# Reshaping a nanobody against peptidyl-tRNA hydrolase

The target is a eukaryotic peptidyl-tRNA hydrolase, an enzyme that frees tRNA from attached peptides. The site combines loops near both ends of its chain with neighbouring helices and strands, and the binder is a 124-residue nanobody. Every structure and outcome here is a computed prediction, and none comes from an experiment.

Target sequence: MNRLRAGILEECKLVLVVRTDLKMDKGKIAAQCSHATLACYKAMQKQNPSLLQHWERYGQTKVALKISTEEEMLALERRAKSAGLCARSILDAGRTQIAAGSRTVLGIGPGPVKLVDQITGHLKLL

Starting nanobody: QVQLQESGGGLVQAGGSLRLSCAASGRTGGIRVVGWFRQAPGKEREFVAAIIYITGITYDADSVKGRFAISRDNAKNTVYLQMNSLKPEDTAVYYCAARVIEISEERVEFIDYWGQGTQVTVSS

Modelled complex:
Amino acid sequence: MNRLRAGILEECKLVLVVRTDLKMDKGKIAAQCSHATLACYKAMQKQNPSLLQHWERYGQTKVALKISTEEEMLALERRAKSAGLCARSILDAGRTQIAAGSRTVLGIGPGPVKLVDQITGHLKLL
Amino acid sequence: QVQLQESGGGLVQAGGSLRLSCAASGRTGGIRVVGWFRQAPGKEREFVAAIIYITGITYDADSVKGRFAISRDNAKNTVYLQMNSLKPEDTAVYYCAARVIEISEERVEFIDYWGQGTQVTVSS
């Protein structure tokens, strides 16, 4: 069993990758990032509760990053999963601003900062 | 930039107690974790104890479990290590370290800062 682990002092973070090409306003971005956070939290409760607890003990660090295409977001999701990280996409219900089914935010983690950076370290802050 | 200053080391008989202090100065608002490490001559530096700033949760190494306690004075940017029931094996230079979150241009980084160390000597 090769679950991800963090040393006692190792920092963990949750990354929220936002599609800026969808032109969501601030309120929509906040809501979609909240959805992604909960999706990752619920998945991690089942997948790796000790790593989740570690991240929570350290204050639930979150970092928002941006990308401009769905293709890049899907590639990030595949790479994160291949590295053993939790990754969850949020599909918009189509109630405001953008088309139904749009992939708006990808949550990656929570997981060790160094591992998450291998996947997302090239992206700019939102 | 964070600077750390340890104090409180010295010579003590086995079974005795010491209280180490780690005072943080500079841009201390980003401190996430403060920990104590120690290094005896000829040995590698080892973890002793840590406290998480936002939650107050503490961690202790097995070798000091029940004997050492880390704590923080919220008002003074100071972390303490209470060392009880000291043994000759606890003889070492004790270092304070802080992990700080720092934002540079387009990145969020975690950087560790270290103090210069304070000697603890436990005589039999």

Numbering runs sequentially along each chain and follows no antibody scheme. At the start, the nanobody's first binding loop, CDR1, meets target Glu11, Tyr58 and Thr61. CDR2 lies against target Ile8 and Arg57 through Gly59, CDR3 reaches from target Leu9 to Leu125, and framework Phe37 and Phe47 rest on target Leu9.

All substitutions are in the nanobody. Each design is built on, and compared with, the best so far: the incumbent.

## 1. A50H and I54D

Problem: What do A50H and I54D do in CDR2?

Solution: The design is predicted to bind much more weakly. Binder Ala50 only grazes target Leu9, while binder Ile54 rests against target Gly59. The variant has no reliable pose, so crowding by histidine and the cost of a new charge both remain possible causes.

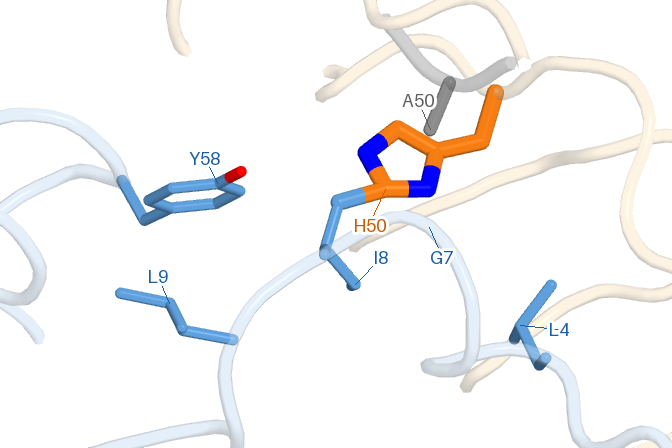
A50H near target Ile8, Leu9 and Tyr58, with the old side chain gray, the new one orange and target residues blue. Dashes in these pictures mark polar contacts in a single prediction; the text counts only contacts that most of the models share.

## 2. V33N and I52V

Problem: How does V33N in CDR1 fare alongside I52V in CDR2?

Solution: This pair is predicted to be damaging. Binder Val33 and Ile52 both lean on target Tyr58. Making one polar and the other shorter may weaken the hydrophobic cover on that ring, though the new complex is too uncertain to tell.

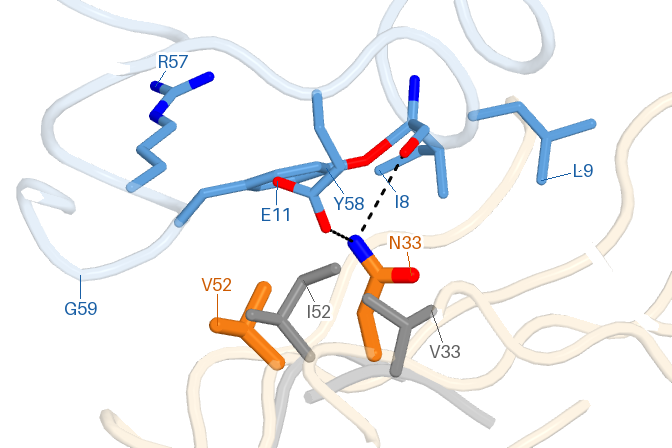
V33N and I52V around target Arg57, Tyr58 and Gly59.

## 3. I52T and Y59R

Problem: What if CDR2 takes I52T and Y59R?

Solution: Far weaker binding is predicted. Binder Ile52 and Tyr59 lie against target Tyr58 and Ile8, respectively. Both replacements are more polar and plausibly suit that greasy patch less well, but no dependable pose emerges and their effects cannot be separated.

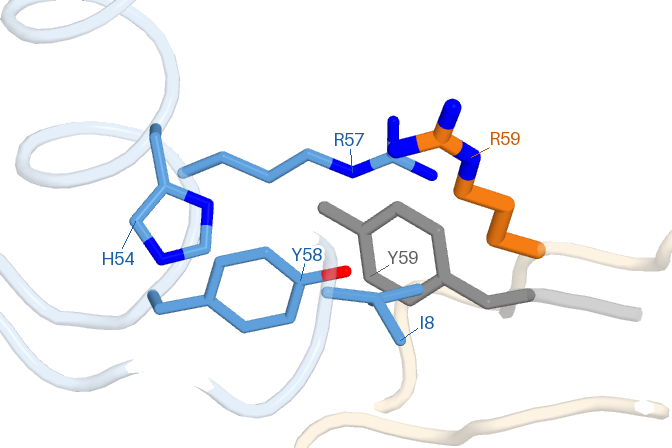
Y59R beside target Ile8, His54, Arg57 and Tyr58.

## 4. Y59K

Problem: What does Y59K do alone?

Solution: It is predicted to weaken binding. The variant cannot be placed with confidence, but a flexible, charged lysine probably covers target Ile8 less well than the flat ring of binder Tyr59.

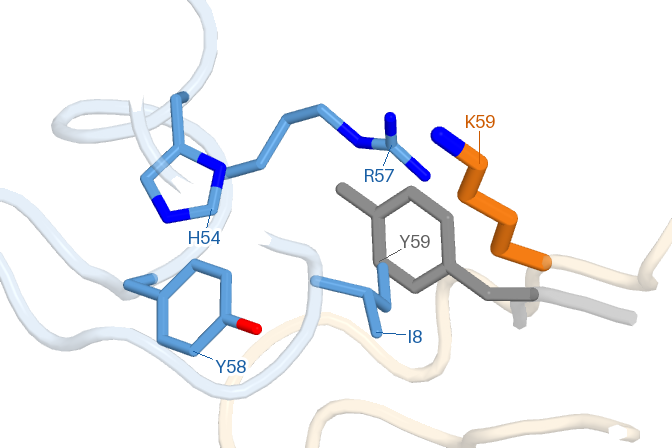
Y59K near target Ile8, His54 and Tyr58.

## 5. V108T

Problem: How does CDR3 respond to V108T?

Solution: The design is predicted to bind more weakly. Binder Val108 nestles against target Leu125, and threonine keeps its shape while trading a methyl for a hydroxyl. That may sacrifice packing without reaching a polar partner, although the new arrangement is unresolved.

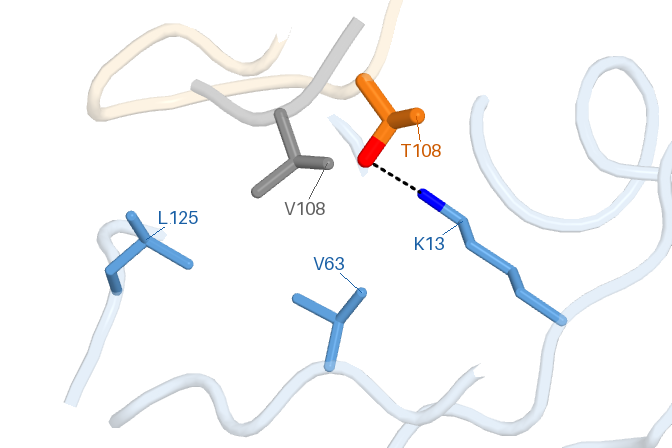
V108T among target Lys13, Val63 and Leu125.

## 6. E105D and E106G

Problem: What follows from E105D and E106G in CDR3?

Solution: The pair is predicted to bind more tightly and becomes the incumbent. Binder Glu105 had no steady partner, and Glu106 only brushed target Lys124 and Leu125. Now binder Asp105 makes a salt bridge and a backbone hydrogen bond with target Lys124, while Gly106 bonds backbone to backbone with target Leu125.

A shorter acid and a flexible glycine may together let the loop settle closer. Binder Ile103 also gains packing on target Leu125, though binder Ile54 leaves target Gly59 and binder Arg107 now sits near the like-charged target Lys124.

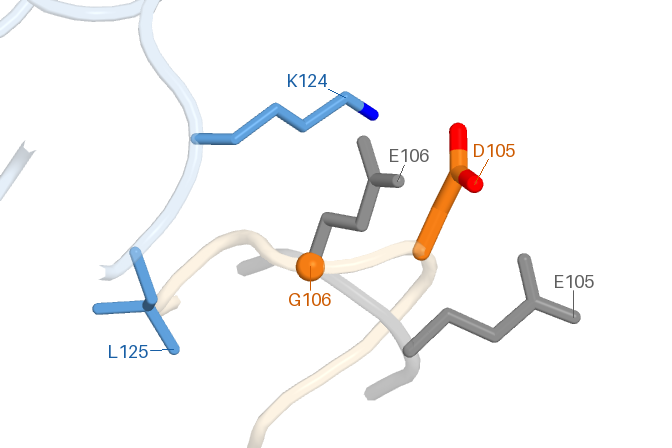
E105D and E106G alongside target Lys124 and Leu125.

## 7. G106D and F110K

Problem: What is the effect of G106D with F110K in CDR3?

Solution: Together they are predicted to be severely damaging. Binder Gly106 holds the backbone bond to target Leu125, and binder Phe110 sits on target Glu11 and Val113. Aspartate could restrict the loop and lysine removes an aromatic surface, but no trustworthy pose shows which matters.

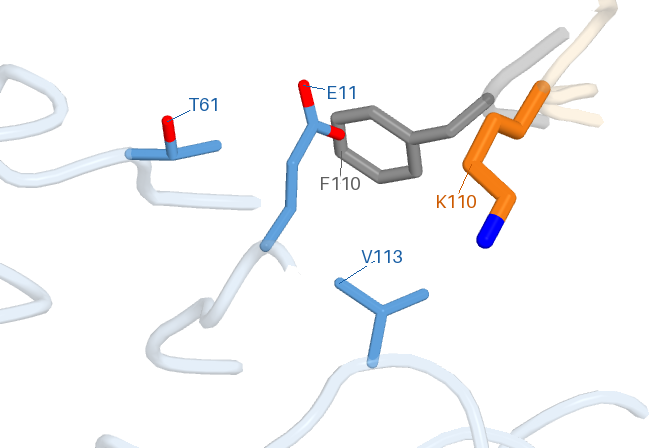
F110K near target Glu11, Thr61 and Val113.

## 8. R107G

Problem: What happens with R107G in CDR3?

Solution: Predicted binding becomes much weaker. Binder Arg107 hydrogen-bonds to the backbone of target Gly121 and lies against target His122. The variant's placement is uncertain, but losing the whole side chain, and perhaps loosening the loop, seems to outweigh any relief from repulsion by target Lys124.

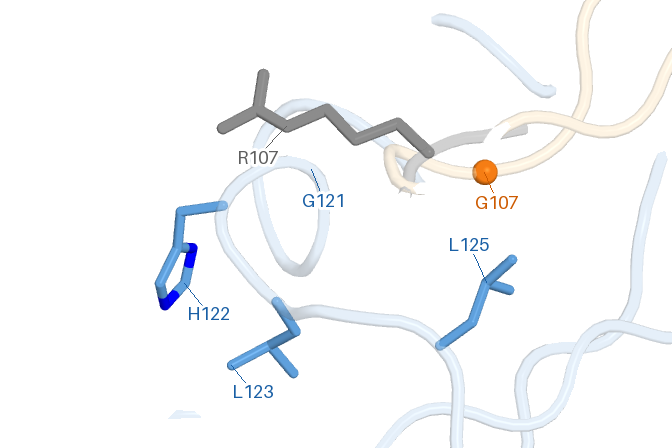
R107G beside target Gly121, His122 and Leu123.

## 9. R99F

Problem: How does R99F, at the base of CDR3, affect the design?

Solution: The substitution is predicted to be highly damaging. Binder Arg99 donates a hydrogen bond to the backbone of target Leu9 and rests on target Glu11. No convincing pose is found, but phenylalanine's ring cannot supply that bond or complement the nearby acid.

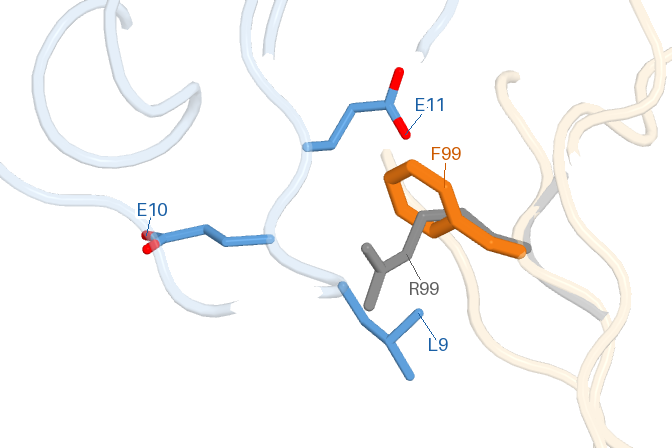
R99F near target Leu9, Glu10 and Glu11, with the variant overlaid on the incumbent's pose.

## 10. I57Y and R107Y

Problem: What comes of I57Y in CDR2 with R107Y in CDR3?

Solution: The combination is predicted to be advantageous, and both substitutions carry forward. Binder Tyr57 keeps isoleucine's packing on target Arg57 and adds a hydrogen bond to it. Binder Tyr107 gives up the bond to target Gly121 but spreads over target His122, Leu123 and Lys124.

Unlike glycine, tyrosine removes the positive charge at binder position 107 while keeping a large side chain. Either tyrosine, or both, could explain the gain.

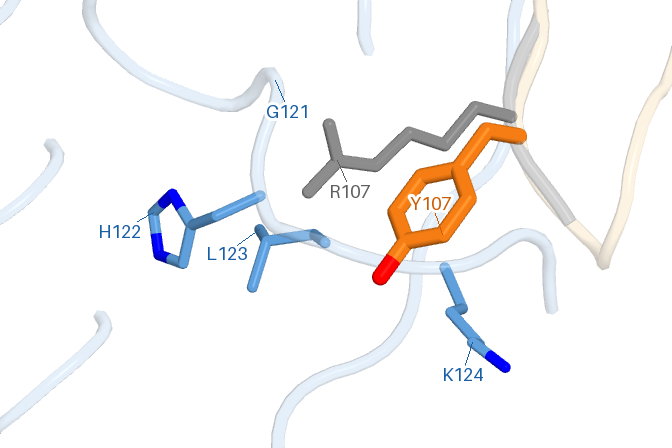
R107Y with target Gly121, His122, Leu123 and Lys124.

## 11. Y59W

Problem: What does Y59W do in CDR2?

Solution: This design is predicted to bind more weakly. Binder Trp59 touches target Ile8 and Tyr58, just as Tyr59 does in the incumbent, so the contacts do not explain the loss.

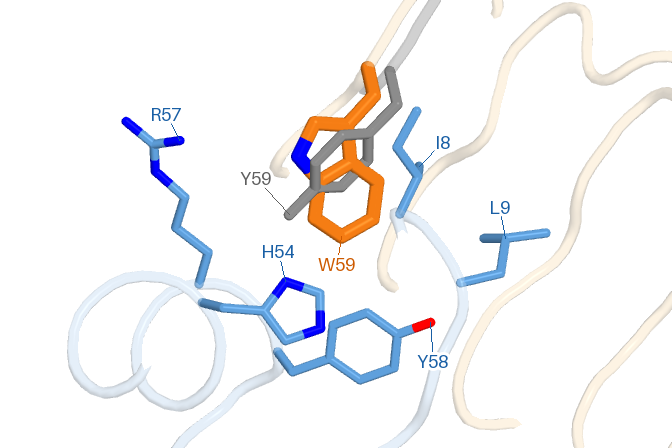
Y59W near target Ile8, His54 and Tyr58.

## 12. R99Y

Problem: How does R99Y fare in CDR3?

Solution: Much weaker binding is predicted. Binder Tyr99 still touches target Glu11 but loses the hydrogen bond to the backbone of target Leu9. Binder Phe110 also shifts from target Glu11 to Lys13. Together with R99F, this suggests that a ring cannot replace arginine's reach and charge here.

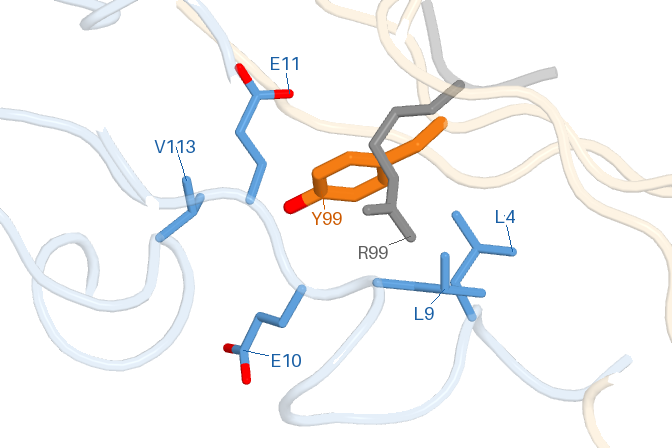
R99Y beside target Leu9, Glu10 and Glu11.

## 13. A50K

Problem: What is the effect of A50K in CDR2?

Solution: It is predicted to be very damaging, and the complex is poorly defined. Binder Ala50 sits just within reach of target Leu9. As with the earlier histidine, a larger polar side chain may not fit beside this hydrophobic residue.

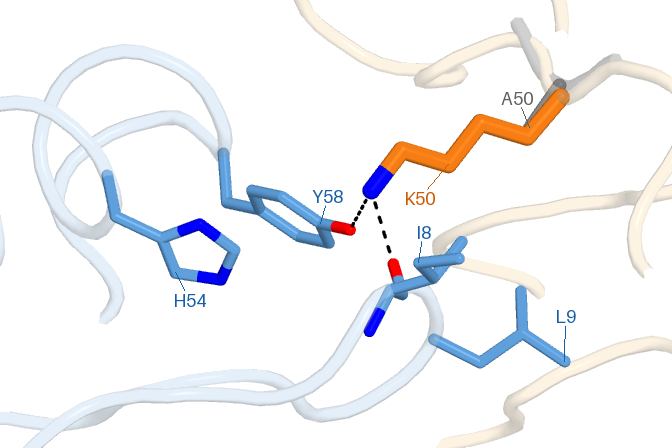
A50K near target Ile8, Leu9 and Tyr58.

## 14. Y59H and F110L

Problem: What if Y59H in CDR2 joins F110L in CDR3?

Solution: The pair is predicted to bind far more weakly. Binder Tyr59 covers target Ile8 and Tyr58, and binder Phe110 covers target Glu11 and Val113. Smaller side chains may thin both patches, though no firm pose supports that reading.

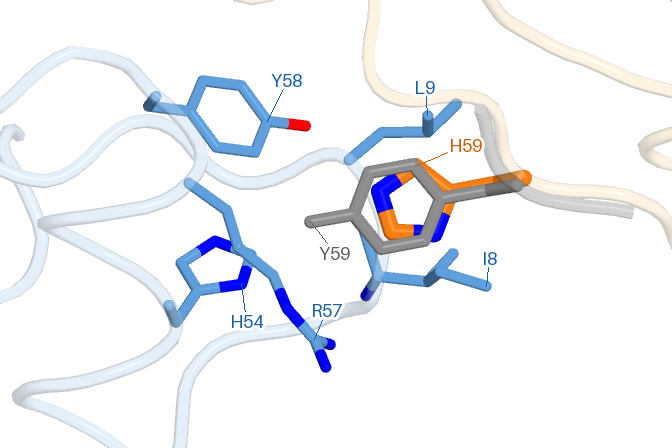
Y59H among target Ile8, His54 and Tyr58.

## 15. D105Y and F110L

Problem: How does F110L fare with D105Y instead?

Solution: This design is predicted to bind much more weakly. Binder Tyr105 loses aspartate's bonds to target Lys124 and only skims target Leu65, Leu123 and Leu125. Binder Leu110 keeps target Glu11 but lets go of Val113, which binder Val108 picks up.

Binder Gly106 also loses its backbone bond, and binder Arg32 and Arg99 stop packing on target Glu11. The loop appears to loosen, through either substitution or both.

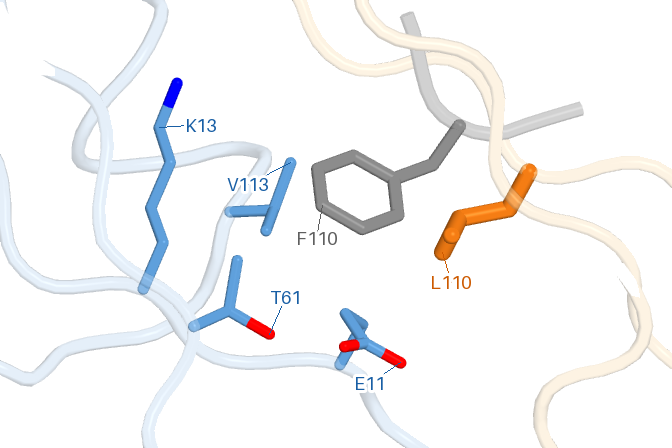
F110L near target Glu11, Lys13 and Val113.

## 16. D105P and G106S

Problem: What do D105P and G106S do in CDR3?

Solution: They are predicted to be strongly damaging. Binder Pro105 and Ser106 make only glancing contact with the target's Leu123 to Leu125 stretch, losing the salt bridge and backbone bonds. Proline lacks both a charge and a backbone NH, and serine is less flexible than glycine, so either could be responsible.

Binder Tyr59 gains a hydrogen bond to target His54, but packing on target Glu11 and Tyr58 is reduced.

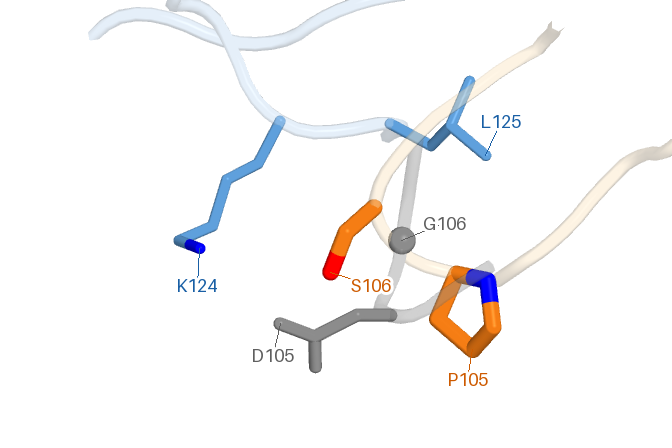
D105P and G106S beside target Lys124 and Leu125.

## 17. V108H

Problem: How does the design respond to V108H in CDR3?

Solution: It is predicted to bind more tightly and becomes the incumbent. Binder Val108 lay against target Val63 and Leu125. In its place, His108 packs on target Lys13, Val63 and Val113, hydrogen-bonds to Lys13 and makes a backbone hydrogen bond to target Asp117. Unlike threonine, histidine seems large enough to reach a polar partner while still packing well.

Binder Asp105 adds packing on target Lys124 and Leu125 and a bond to the latter's backbone. In exchange, binder Arg32, Val33 and Phe37 lose packing on target Glu11, Tyr58 and Leu9, respectively.

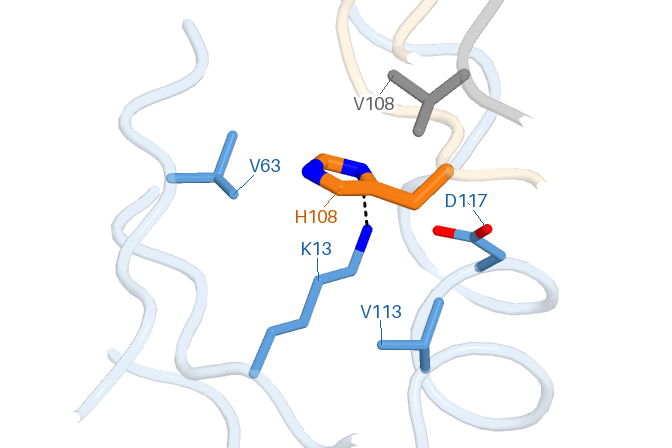
V108H among target Lys13, Val63, Val113 and Asp117, with the earlier binder overlaid on the new pose.

## 18. F110R and D112L

Problem: What results from F110R and D112L in CDR3?

Solution: The pair is predicted to weaken binding. Binder Arg110 keeps phenylalanine's contact with target Val113 but loses Glu11 and brings a positive charge near target Lys13. Binder Leu112 just brushes target Leu9, where Asp112 had no steady partner.

Binder Arg32, Val33 and Phe37 regain their packing, but Asp105 loses its salt bridge and packing with target Lys124 and its bond to target Leu125. Those losses and the charge repulsion plausibly outweigh the gains.

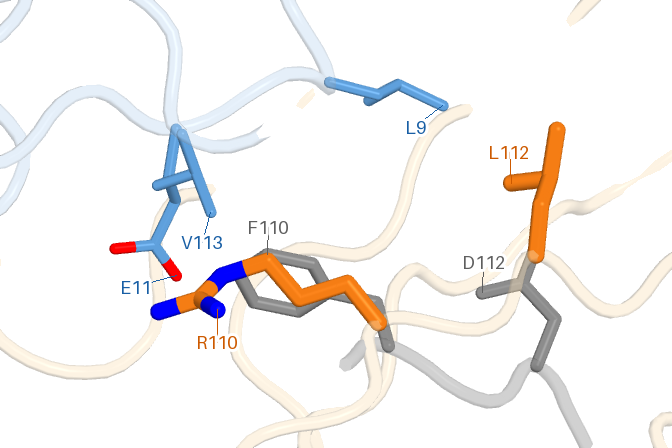
F110R and D112L near target Leu9, Glu11 and Val113.

## The best design

Design 17, carrying I57Y, E105D, E106G, R107Y and V108H, is the best overall. It is predicted to bind much more tightly than the starting nanobody, with moderate confidence in the modelled interface.

Final nanobody: QVQLQESGGGLVQAGGSLRLSCAASGRTGGIRVVGWFRQAPGKEREFVAAIIYITGYTYDADSVKGRFAISRDNAKNTVYLQMNSLKPEDTAVYYCAARVIEISDGYHEFIDYWGQGTQVTVSS

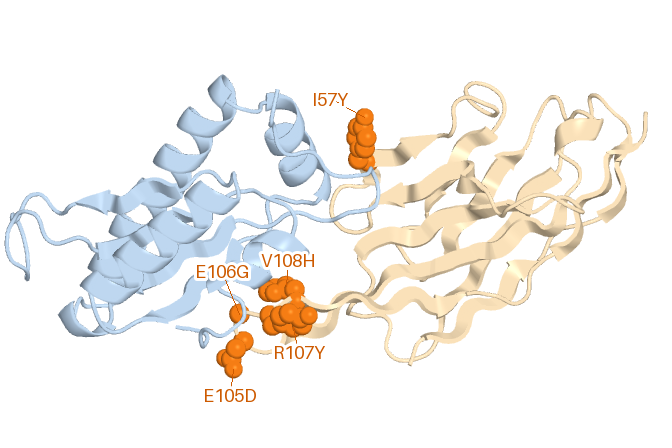
The final complex, with the target pale blue, the binder pale orange and side chains that differ from the start as orange spheres.

## What this target wants

Around target Leu9 and Glu11, the predictions favor arginines. Binder Arg99 bonds to the Leu9 backbone, while binder Arg32, never varied, forms a salt bridge with Glu11 and hydrogen-bonds to target Tyr58 and Thr61.

At target Ile8, Arg57 and Tyr58, they favor hydrophobic packing with polar edges. Binder Ile52 supplies packing, Tyr57 bonds to target Arg57, and Tyr59 covers target Ile8 and bonds to target His54. Binder position 50 appears best kept small.

In CDR3, they favor a short acid at 105 facing target Lys124, followed by glycine, whose backbone finally bonds to target Lys13 and Leu123. A large neutral side chain suits 107, where tyrosine ends up on target Asp117 and Gly121. Histidine at 108 combines packing with polar bonds, and phenylalanine at 110 covers target Val113, although 110 is never changed alone.

The predictions argue against rings at binder position 99, lysine at 50, lysine or tryptophan at 59, glycine at 107 and threonine at 108. Less directly, they also disfavor disturbing the Asp105 and Gly106 pair or placing positive charge beside target Lys13.